Scientist: The target is a universal stress protein from Myxococcales.

Target sequence: MIAFKNILVPVDFGEPSRRALEVAIALAKQNGAALTVLHVFDVPPSYASMDLSPMDLLAPMWSAAQAELDATLAKVKGALPNATHCLTRGTPWREILATIDRTHPDLVVVGTHGRTGLERALLGSVAERIVRLSPVPVLTVPPARDGGASIESGGSPDA

Starting minibinder sequence: SEDSNYLIMTFRRGKENRKLIRSALQAMGFPEDSEDFRELFAVLTEEDMEEEERERRLAAVNERLARRGAEPRISAVPPQ

Backbone model:
Amino acid sequence: MIAFKNILVPVDFGEPSRRALEVAIALAKQNGAALTVLHVFDVPPSYASMDLSPMDLLAPMWSAAQAELDATLAKVKGALPNATHCLTRGTPWREILATIDRTHPDLVVVGTHGRTGLERALLGSVAERIVRLSPVPVLTVPPARDGGASIESGGSPDA
Amino acid sequence: SEDSNYLIMTFRRGKENRKLIRSALQAMGFPEDSEDFRELFAVLTEEDMEEEERERRLAAVNERLARRGAEPRISAVPPQ
């Protein structure tokens, strides 16, 4: 009996999103669901202040983002051979919502904070927007307490 | 130590989401004939429930889940 059939997990390659990815993999295995790993490429603010053409810098950055997503997917496929990925460009929360509208996942799994983990709120700005605006259920995943221990159970209720 | 320390499943509530909410609760392991399923389904789908009552009933379910060590915790957001 498979209730979740199509799971979307946005990643930004930081530790909080890595934990969210681990949870999403476990749920996909438990439910026999397809898993899509999404990365939204967003131009770093520091490049906006450089005296260089944005196109001269964006192509290598895009290629690096694609390579990191490919490496992430290769690891995921060890557990889920049919996992796929998607790379988009834009504002993270906008692109995540657009991907939900295009691909119709039945669950979105997000980390509570972005790659830096510096936000003082309970939810980072991306996660908060997804929680409020997503048309489908959202599972939020806090960072691991002890340096990224793997999830061994799917979090089923005891009852 | 607050909500950020838990896996939290957040639903956009509303009667138009009944099929999705039912499927998701079953995937989380709530038997359809259980008290927790019936309570969560009502909290997440009934439009006429006052928000203060909805919050109280959702908190009561989450407290029962916490006593059993169950994850994830349930959260709800208003329709659109």

Colleague: The structures and the changes in binding all come from computational predictions, not from measurements.

Scientist: Would the replacement I8D in the binder tighten or loosen its grip on the target?

Colleague: Loosen it greatly, the prediction says. Ile8 sits in the binder's first strand, where its backbone hydrogen-bonds to the target's Thr140. With aspartate, no reliable bound arrangement emerges. Aspartate has the same backbone groups but is charged and poorly suited to strands, so it may unsettle the pairing. The starting design stays.

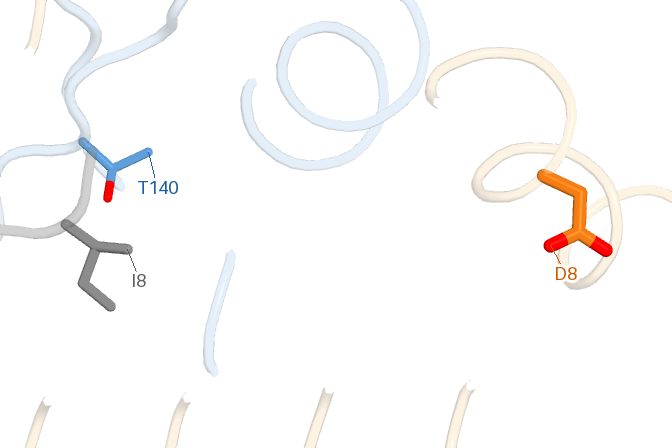
I8D beside the target's Thr140, with the old side chain gray, the new one orange and target residues blue. These views use one predicted model apiece and draw its polar contacts as dashes; some don't hold up in repeat predictions, and the text doesn't count them.

Scientist: If you tried Q26L, what outcome would you anticipate?

Colleague: A large predicted improvement. Gln26, in the binder's first helix, has no steady contact with the target, whereas leucine rests against the target's Ile2. Pairing two nonpolar side chains probably shields both from water and extends the interface. This becomes the best design so far, and Leu26 carries forward.

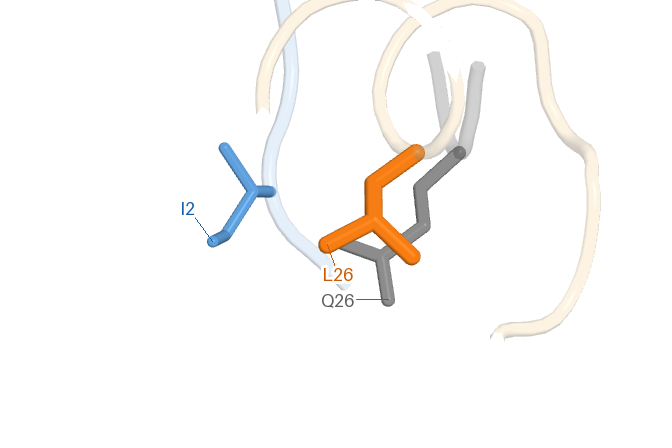
Q26L with the target's Ile2.

Scientist: Is the variant with N5D and T10N going to bind worse?

Colleague: Yes, it is predicted to be far worse. The binder's loop residue Asn5 lies against the target's Arg145, while Thr10 in its strand touches the target's Val131 and pairs backbones with Val138. After both replacements, the binder's placement is uncertain. Asparagine favors strands less than threonine does, which could matter, but this step cannot separate the two effects. Neither is kept.

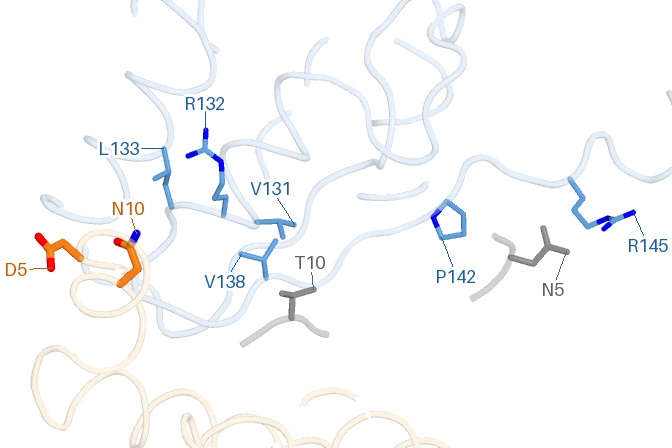
T10N and N5D with the target's Val131, Arg132, Leu133, Val138, Pro142 and Arg145.

Scientist: Does R12L together with R22K weaken or strengthen the grip?

Colleague: It weakens the modelled grip sharply. Arg12, in the binder's first strand, hydrogen-bonds to the backbone of the target's Arg132 and Leu133 and leans on Leu133. The binder's helical Arg22 only grazes the target's Ile2. The variant has no dependable docking position. Leucine's side chain cannot donate hydrogen bonds, making R12L the likelier cause, though it is not isolated here. Both are dropped.

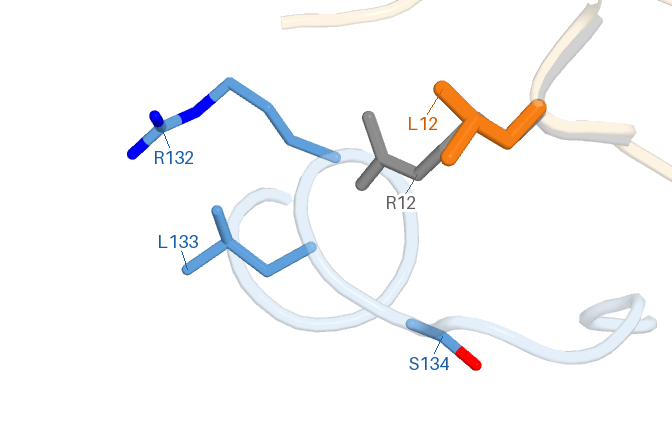
R12L with the target's Arg132, Leu133 and Ser134.

Scientist: What would you expect from R12V alone?

Colleague: Expect weaker binding, likely. Valine contacts the target's Val131 and Arg132, but arginine's hydrogen bonds disappear and the binder shifts. Its Leu7 moves from the target's Val141 to Leu139, its Met9 meets the target's Val138, and its Thr10 gains a hydrogen bond to the target's Thr140. Meanwhile, its Phe11 and Ala24 leave the target's Pro137 and Phe4, respectively. The new contacts apparently do not repay the losses, suggesting that Arg12 helps hold the strand in place. Arginine stays.

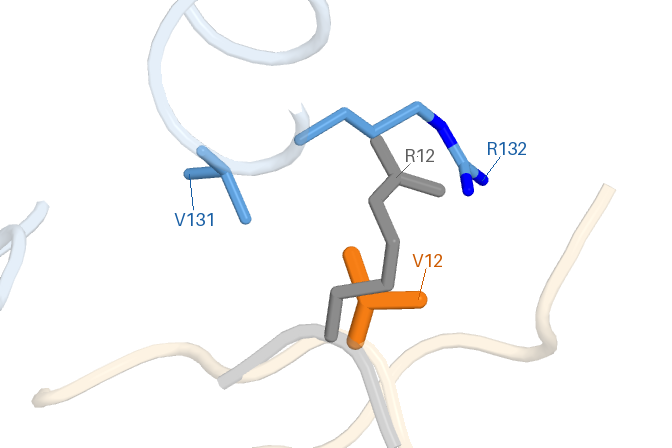
R12V with the target's Val131 and Arg132.

Scientist: Would I8D with T10A tighten or loosen the grip?

Colleague: Loosen it greatly, by prediction. The binder's Ile8 and Thr10 pair backbones with the target's Thr140 and Val138, respectively, and with both replaced the complex cannot be modelled convincingly. I8D was already damaging alone, so this says little about alanine. The best design so far is unchanged.

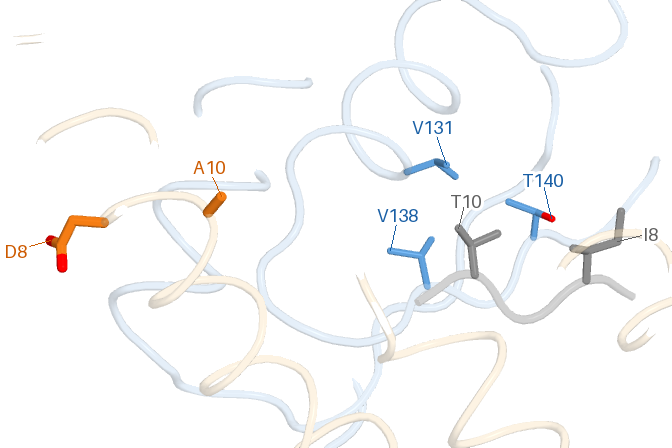
I8D and T10A with the target's Val131, Val138 and Thr140.

Scientist: And with I8D alone, now that the binder has Leu26, what would you anticipate?

Colleague: A steep decline in predicted binding. Where Ile8 pairs with the target's Thr140, aspartate again leaves no trustworthy interface. The added helix contact seems unable to compensate, so Ile8 remains.

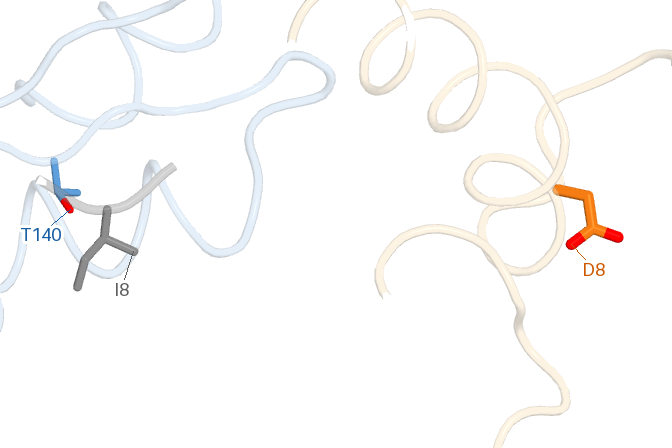
I8D with the target's Thr140.

Scientist: Is the variant with Y6M and T10S going to bind worse?

Colleague: No, it is predicted to bind far better. In the binder's loop, Met6 brushes the target's Thr140 and Pro142, much as tyrosine does. Ser10 keeps the backbone hydrogen bond to the target's Val138 but, lacking threonine's methyl group, no longer rests on Val131. Elsewhere, Val77 in the binder's second strand gains contact with the target's Arg132. The smaller serine might let the surfaces settle differently, but the contacts do not fully explain the gain, and neither replacement can take sole credit. Both join Leu26 in the best design so far.

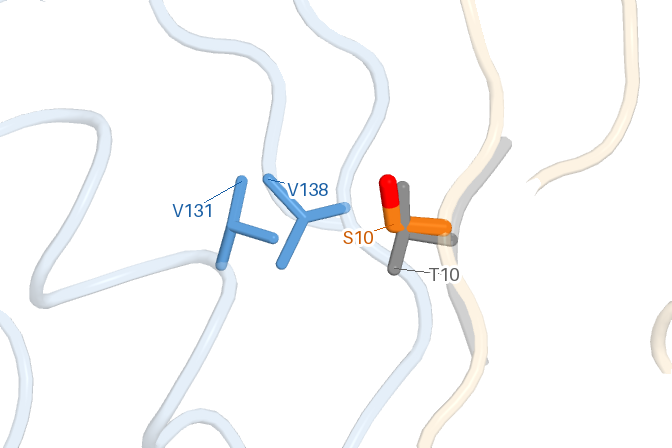
T10S with the target's Val131 and Val138.

Scientist: Can you tell me whether M9L weakens or strengthens the grip?

Colleague: It weakens the computed grip substantially. Met9, in the binder's first strand, touches the target's Leu107, Pro137 and Leu139. Leucine keeps the latter two but trades Leu107 for Val138. The binder's Arg12 also loses its hydrogen bond to the target's Arg132 and its packing against Leu133, and the binder's Leu20 leaves the target's Pro137, although its Gln80 picks up the target's Leu133. Methionine's longer, unbranched chain probably fits in a way that leucine cannot, despite their similar hydrophobicity. Met9 stays.

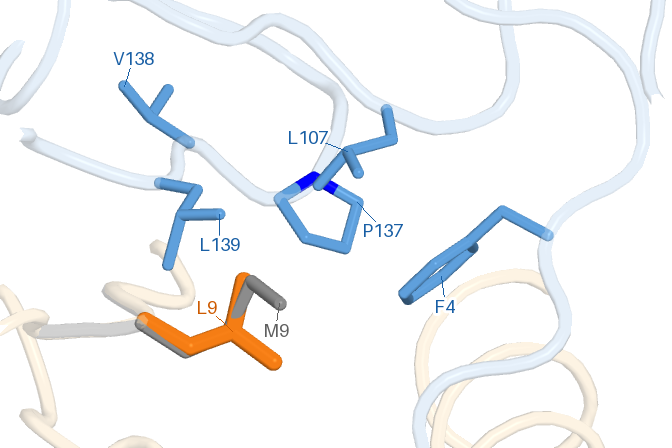
M9L with the target's Phe4, Leu107, Pro137, Val138 and Leu139.

Scientist: What would you expect if M6F and A27Y were applied together?

Colleague: Expect much weaker binding. The binder's Met6 only skims the target's Thr140 and Pro142, but Ala27, in its first helix, nestles against the target's Ile2, Ala3 and Phe4. With two aromatic replacements, no clear binding position emerges. Tyrosine may be too bulky for alanine's space, though phenylalanine could contribute too. Neither carries forward.

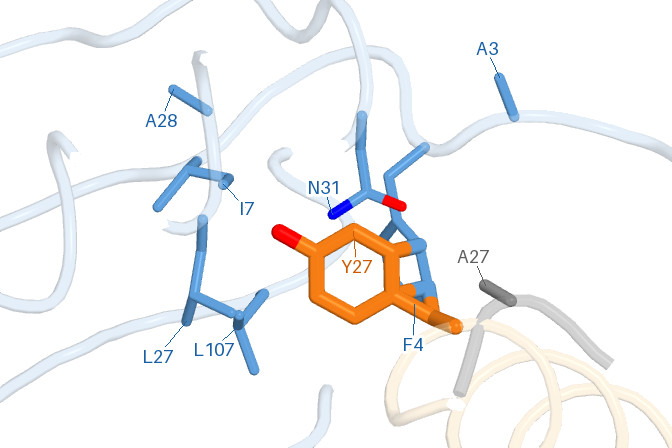
A27Y with target residues including Ala3, Phe4, Asn31 and Leu107.

Scientist: Would M9Y with A27V tighten or loosen the grip?

Colleague: Loosen it severely, according to the prediction. This step alters both the strand's contact with the target's Leu107, Pro137 and Leu139 and the helix's contact with its Ile2, Ala3 and Phe4, and the binder can no longer be placed reliably. Tyrosine adds a rigid ring and valine adds branching, so either could crowd a close fit. Both are set aside.

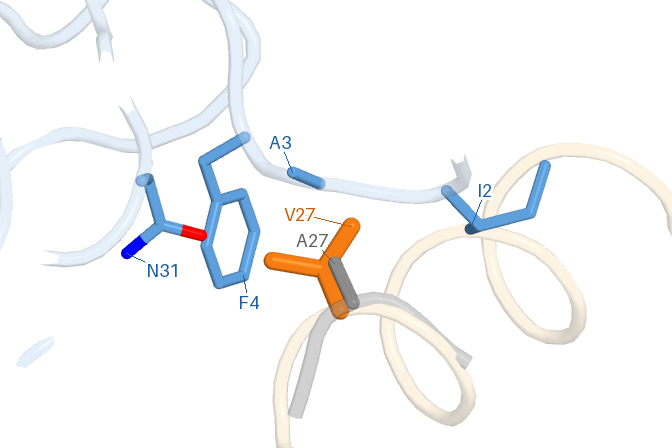
A27V with the target's Ile2, Ala3, Phe4 and Asn31.

Scientist: If you tried I8D in the binder carrying Met6, Ser10 and Leu26, what would you anticipate?

Colleague: A large predicted decline. Ile8 still pairs with the target's Thr140 in this design, and aspartate again leaves the docking unresolved. The same result in three backgrounds suggests that this strand position tolerates aspartate poorly. Isoleucine is retained.

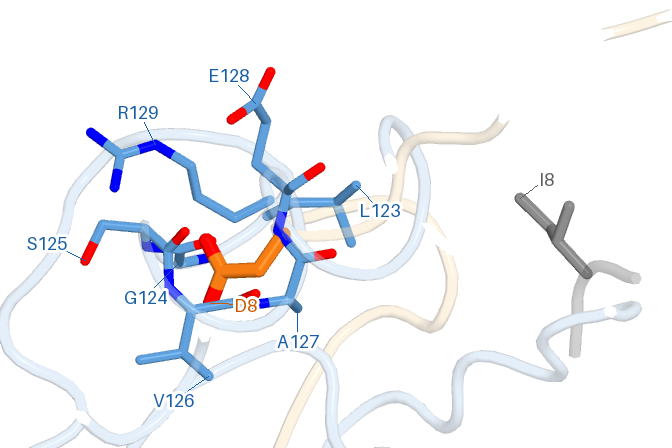
I8D with the target's stretch from Leu123 to Arg129.

Scientist: Is the variant with M9L and L26E going to bind worse?

Colleague: Yes, far worse in the prediction. Beforehand, the binder's Met9 touches the target's Leu107, Pro137 and Leu139, and its Leu26 covers the target's Ile2. Afterward, there is no credible bound arrangement. M9L is harmful alone but still gives a defined interface, so putting a charge beside the nonpolar Ile2 may do further damage. Neither is kept.

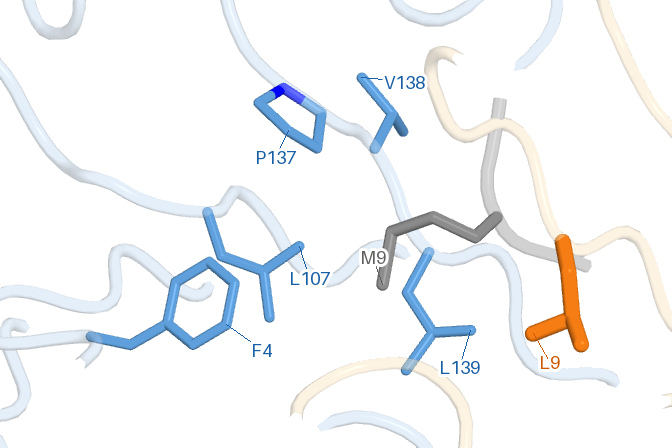
M9L beside the target's Phe4, Leu107 and Pro137 through Leu139.

Scientist: Does E71Q weaken or strengthen the grip?

Colleague: Neither, the predicted grip is essentially unchanged. Glu71 lies in a binder loop with no lasting target contact, and glutamine makes none either. Its negative charge seems to matter little to binding. The best design so far keeps Glu71.

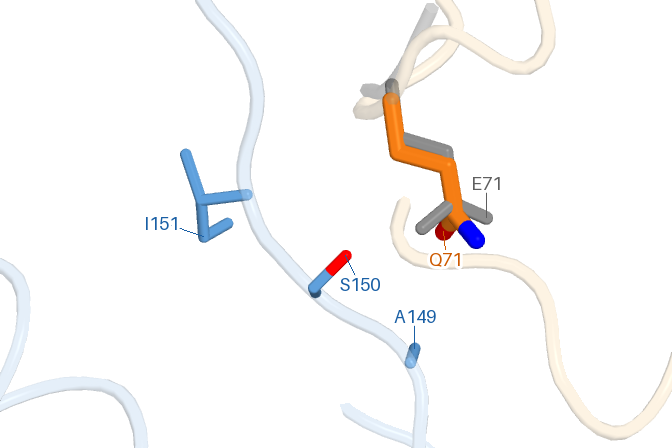
E71Q with the target's Ala149, Ser150 and Ile151.

Scientist: What would you expect from N5Y?

Colleague: Expect far weaker binding, likely. The binder's Asn5 makes only glancing contact with the target's Pro142 and Arg145, yet tyrosine leaves the whole placement in doubt. Such light contacts do not explain so large a loss. Asparagine might support a loop shape that tyrosine disfavors, but that is conjecture. Asn5 stays.

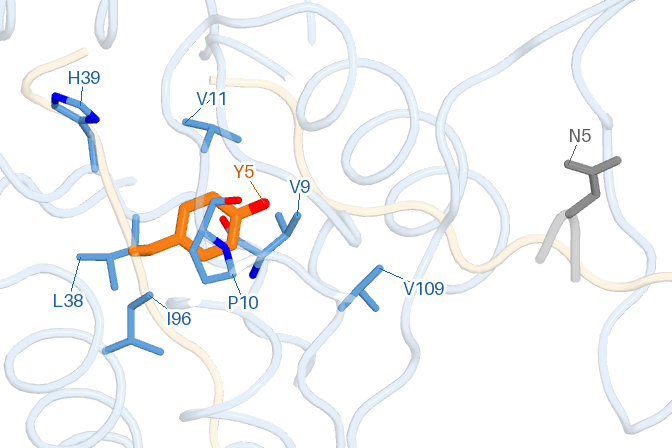
N5Y with target residues including Val9, Pro10, Val11, Leu38 and His39.

Scientist: Would E71D tighten or loosen the grip?

Colleague: Neither, going by the prediction. Aspartate keeps the charge on a shorter side chain and, like glutamate, finds no steady partner on the target. This loop position appears tolerant of modest changes in either length or charge. With no gain, the replacement is not adopted.

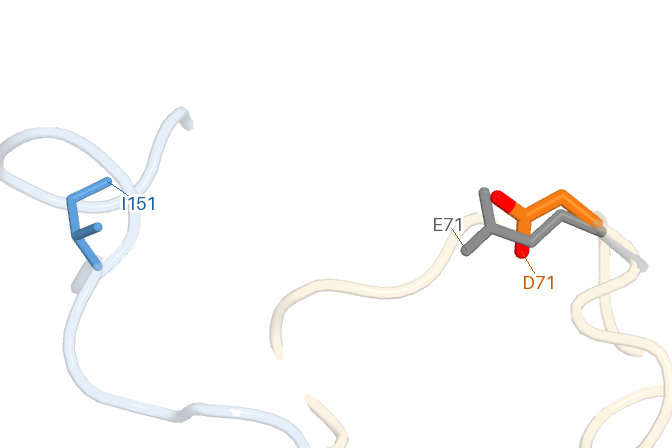
E71D with the target's Ile151.

Scientist: If you tried R12N together with E71D, what would you anticipate?

Colleague: A large decline in computed binding. The binder's Arg12 hydrogen-bonds to the backbone of the target's Arg132 and Leu133, whereas the variant yields no dependable complex. Since E71D alone changes little, R12N is the probable cause. Asparagine can donate hydrogen bonds, but it lacks arginine's reach and positive charge. Both are dropped.

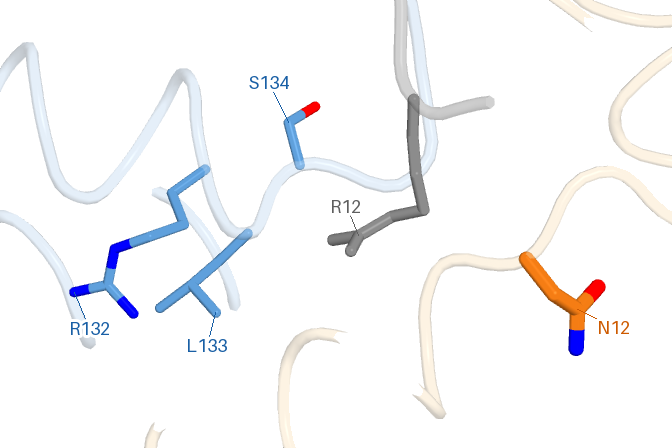
R12N with the target's Arg132, Leu133 and Ser134.

Scientist: Which design is best overall?

Colleague: The one carrying Y6M, T10S and Q26L. It is predicted to bind far better than the start, with a confidently modelled interface.

Final sequence: SEDSNMLIMSFRRGKENRKLIRSALLAMGFPEDSEDFRELFAVLTEEDMEEEERERRLAAVNERLARRGAEPRISAVPPQ

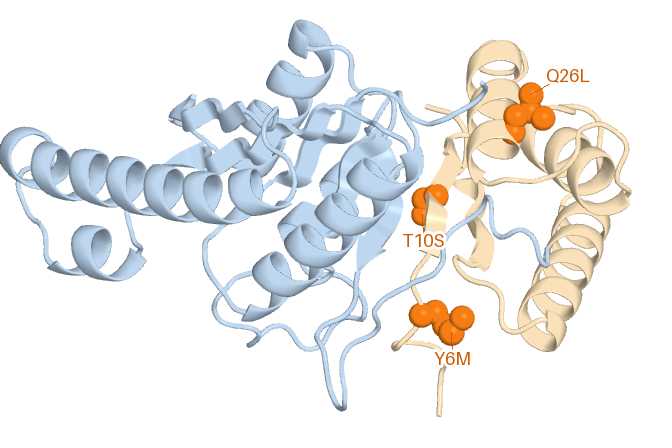
The whole final complex, with the target pale blue, the binder pale orange and the side chains changed by Y6M, T10S and Q26L as orange spheres.

Scientist: So what does this target want from a binder?

Colleague: The predictions favor a strand that pairs with the target's own, backed by a nonpolar helix face. In the binder's strand, Ile8 and Ser10 make backbone hydrogen bonds to the target's Thr140 and Val138. Position 8 appears to suit a strand-forming residue, while the small serine at 10 is favored in company with Met6. Position 9 seems to need a long, flexible, nonpolar side chain that reaches the target's Leu107, and position 12 a long hydrogen-bond donor, arginine, for the target's backbone at Arg132 and Leu133.

On the binder's helix, the predictions favor a hydrophobic Leu26 against the target's Ile2 and, less certainly, a small Ala27. The binder's Ala24 and Met28 cover the target's Phe4, its Phe11 and Leu20 meet the target's Pro137, and its Leu7, Pro72 and Val77 add further packing.

They argue against aspartate at binder position 8, leucine at 9, shorter side chains at 12 and tyrosine at 5. Extra bulk at 27, tyrosine at 9 and a negative charge at 26 also look risky, though that evidence comes only from paired replacements.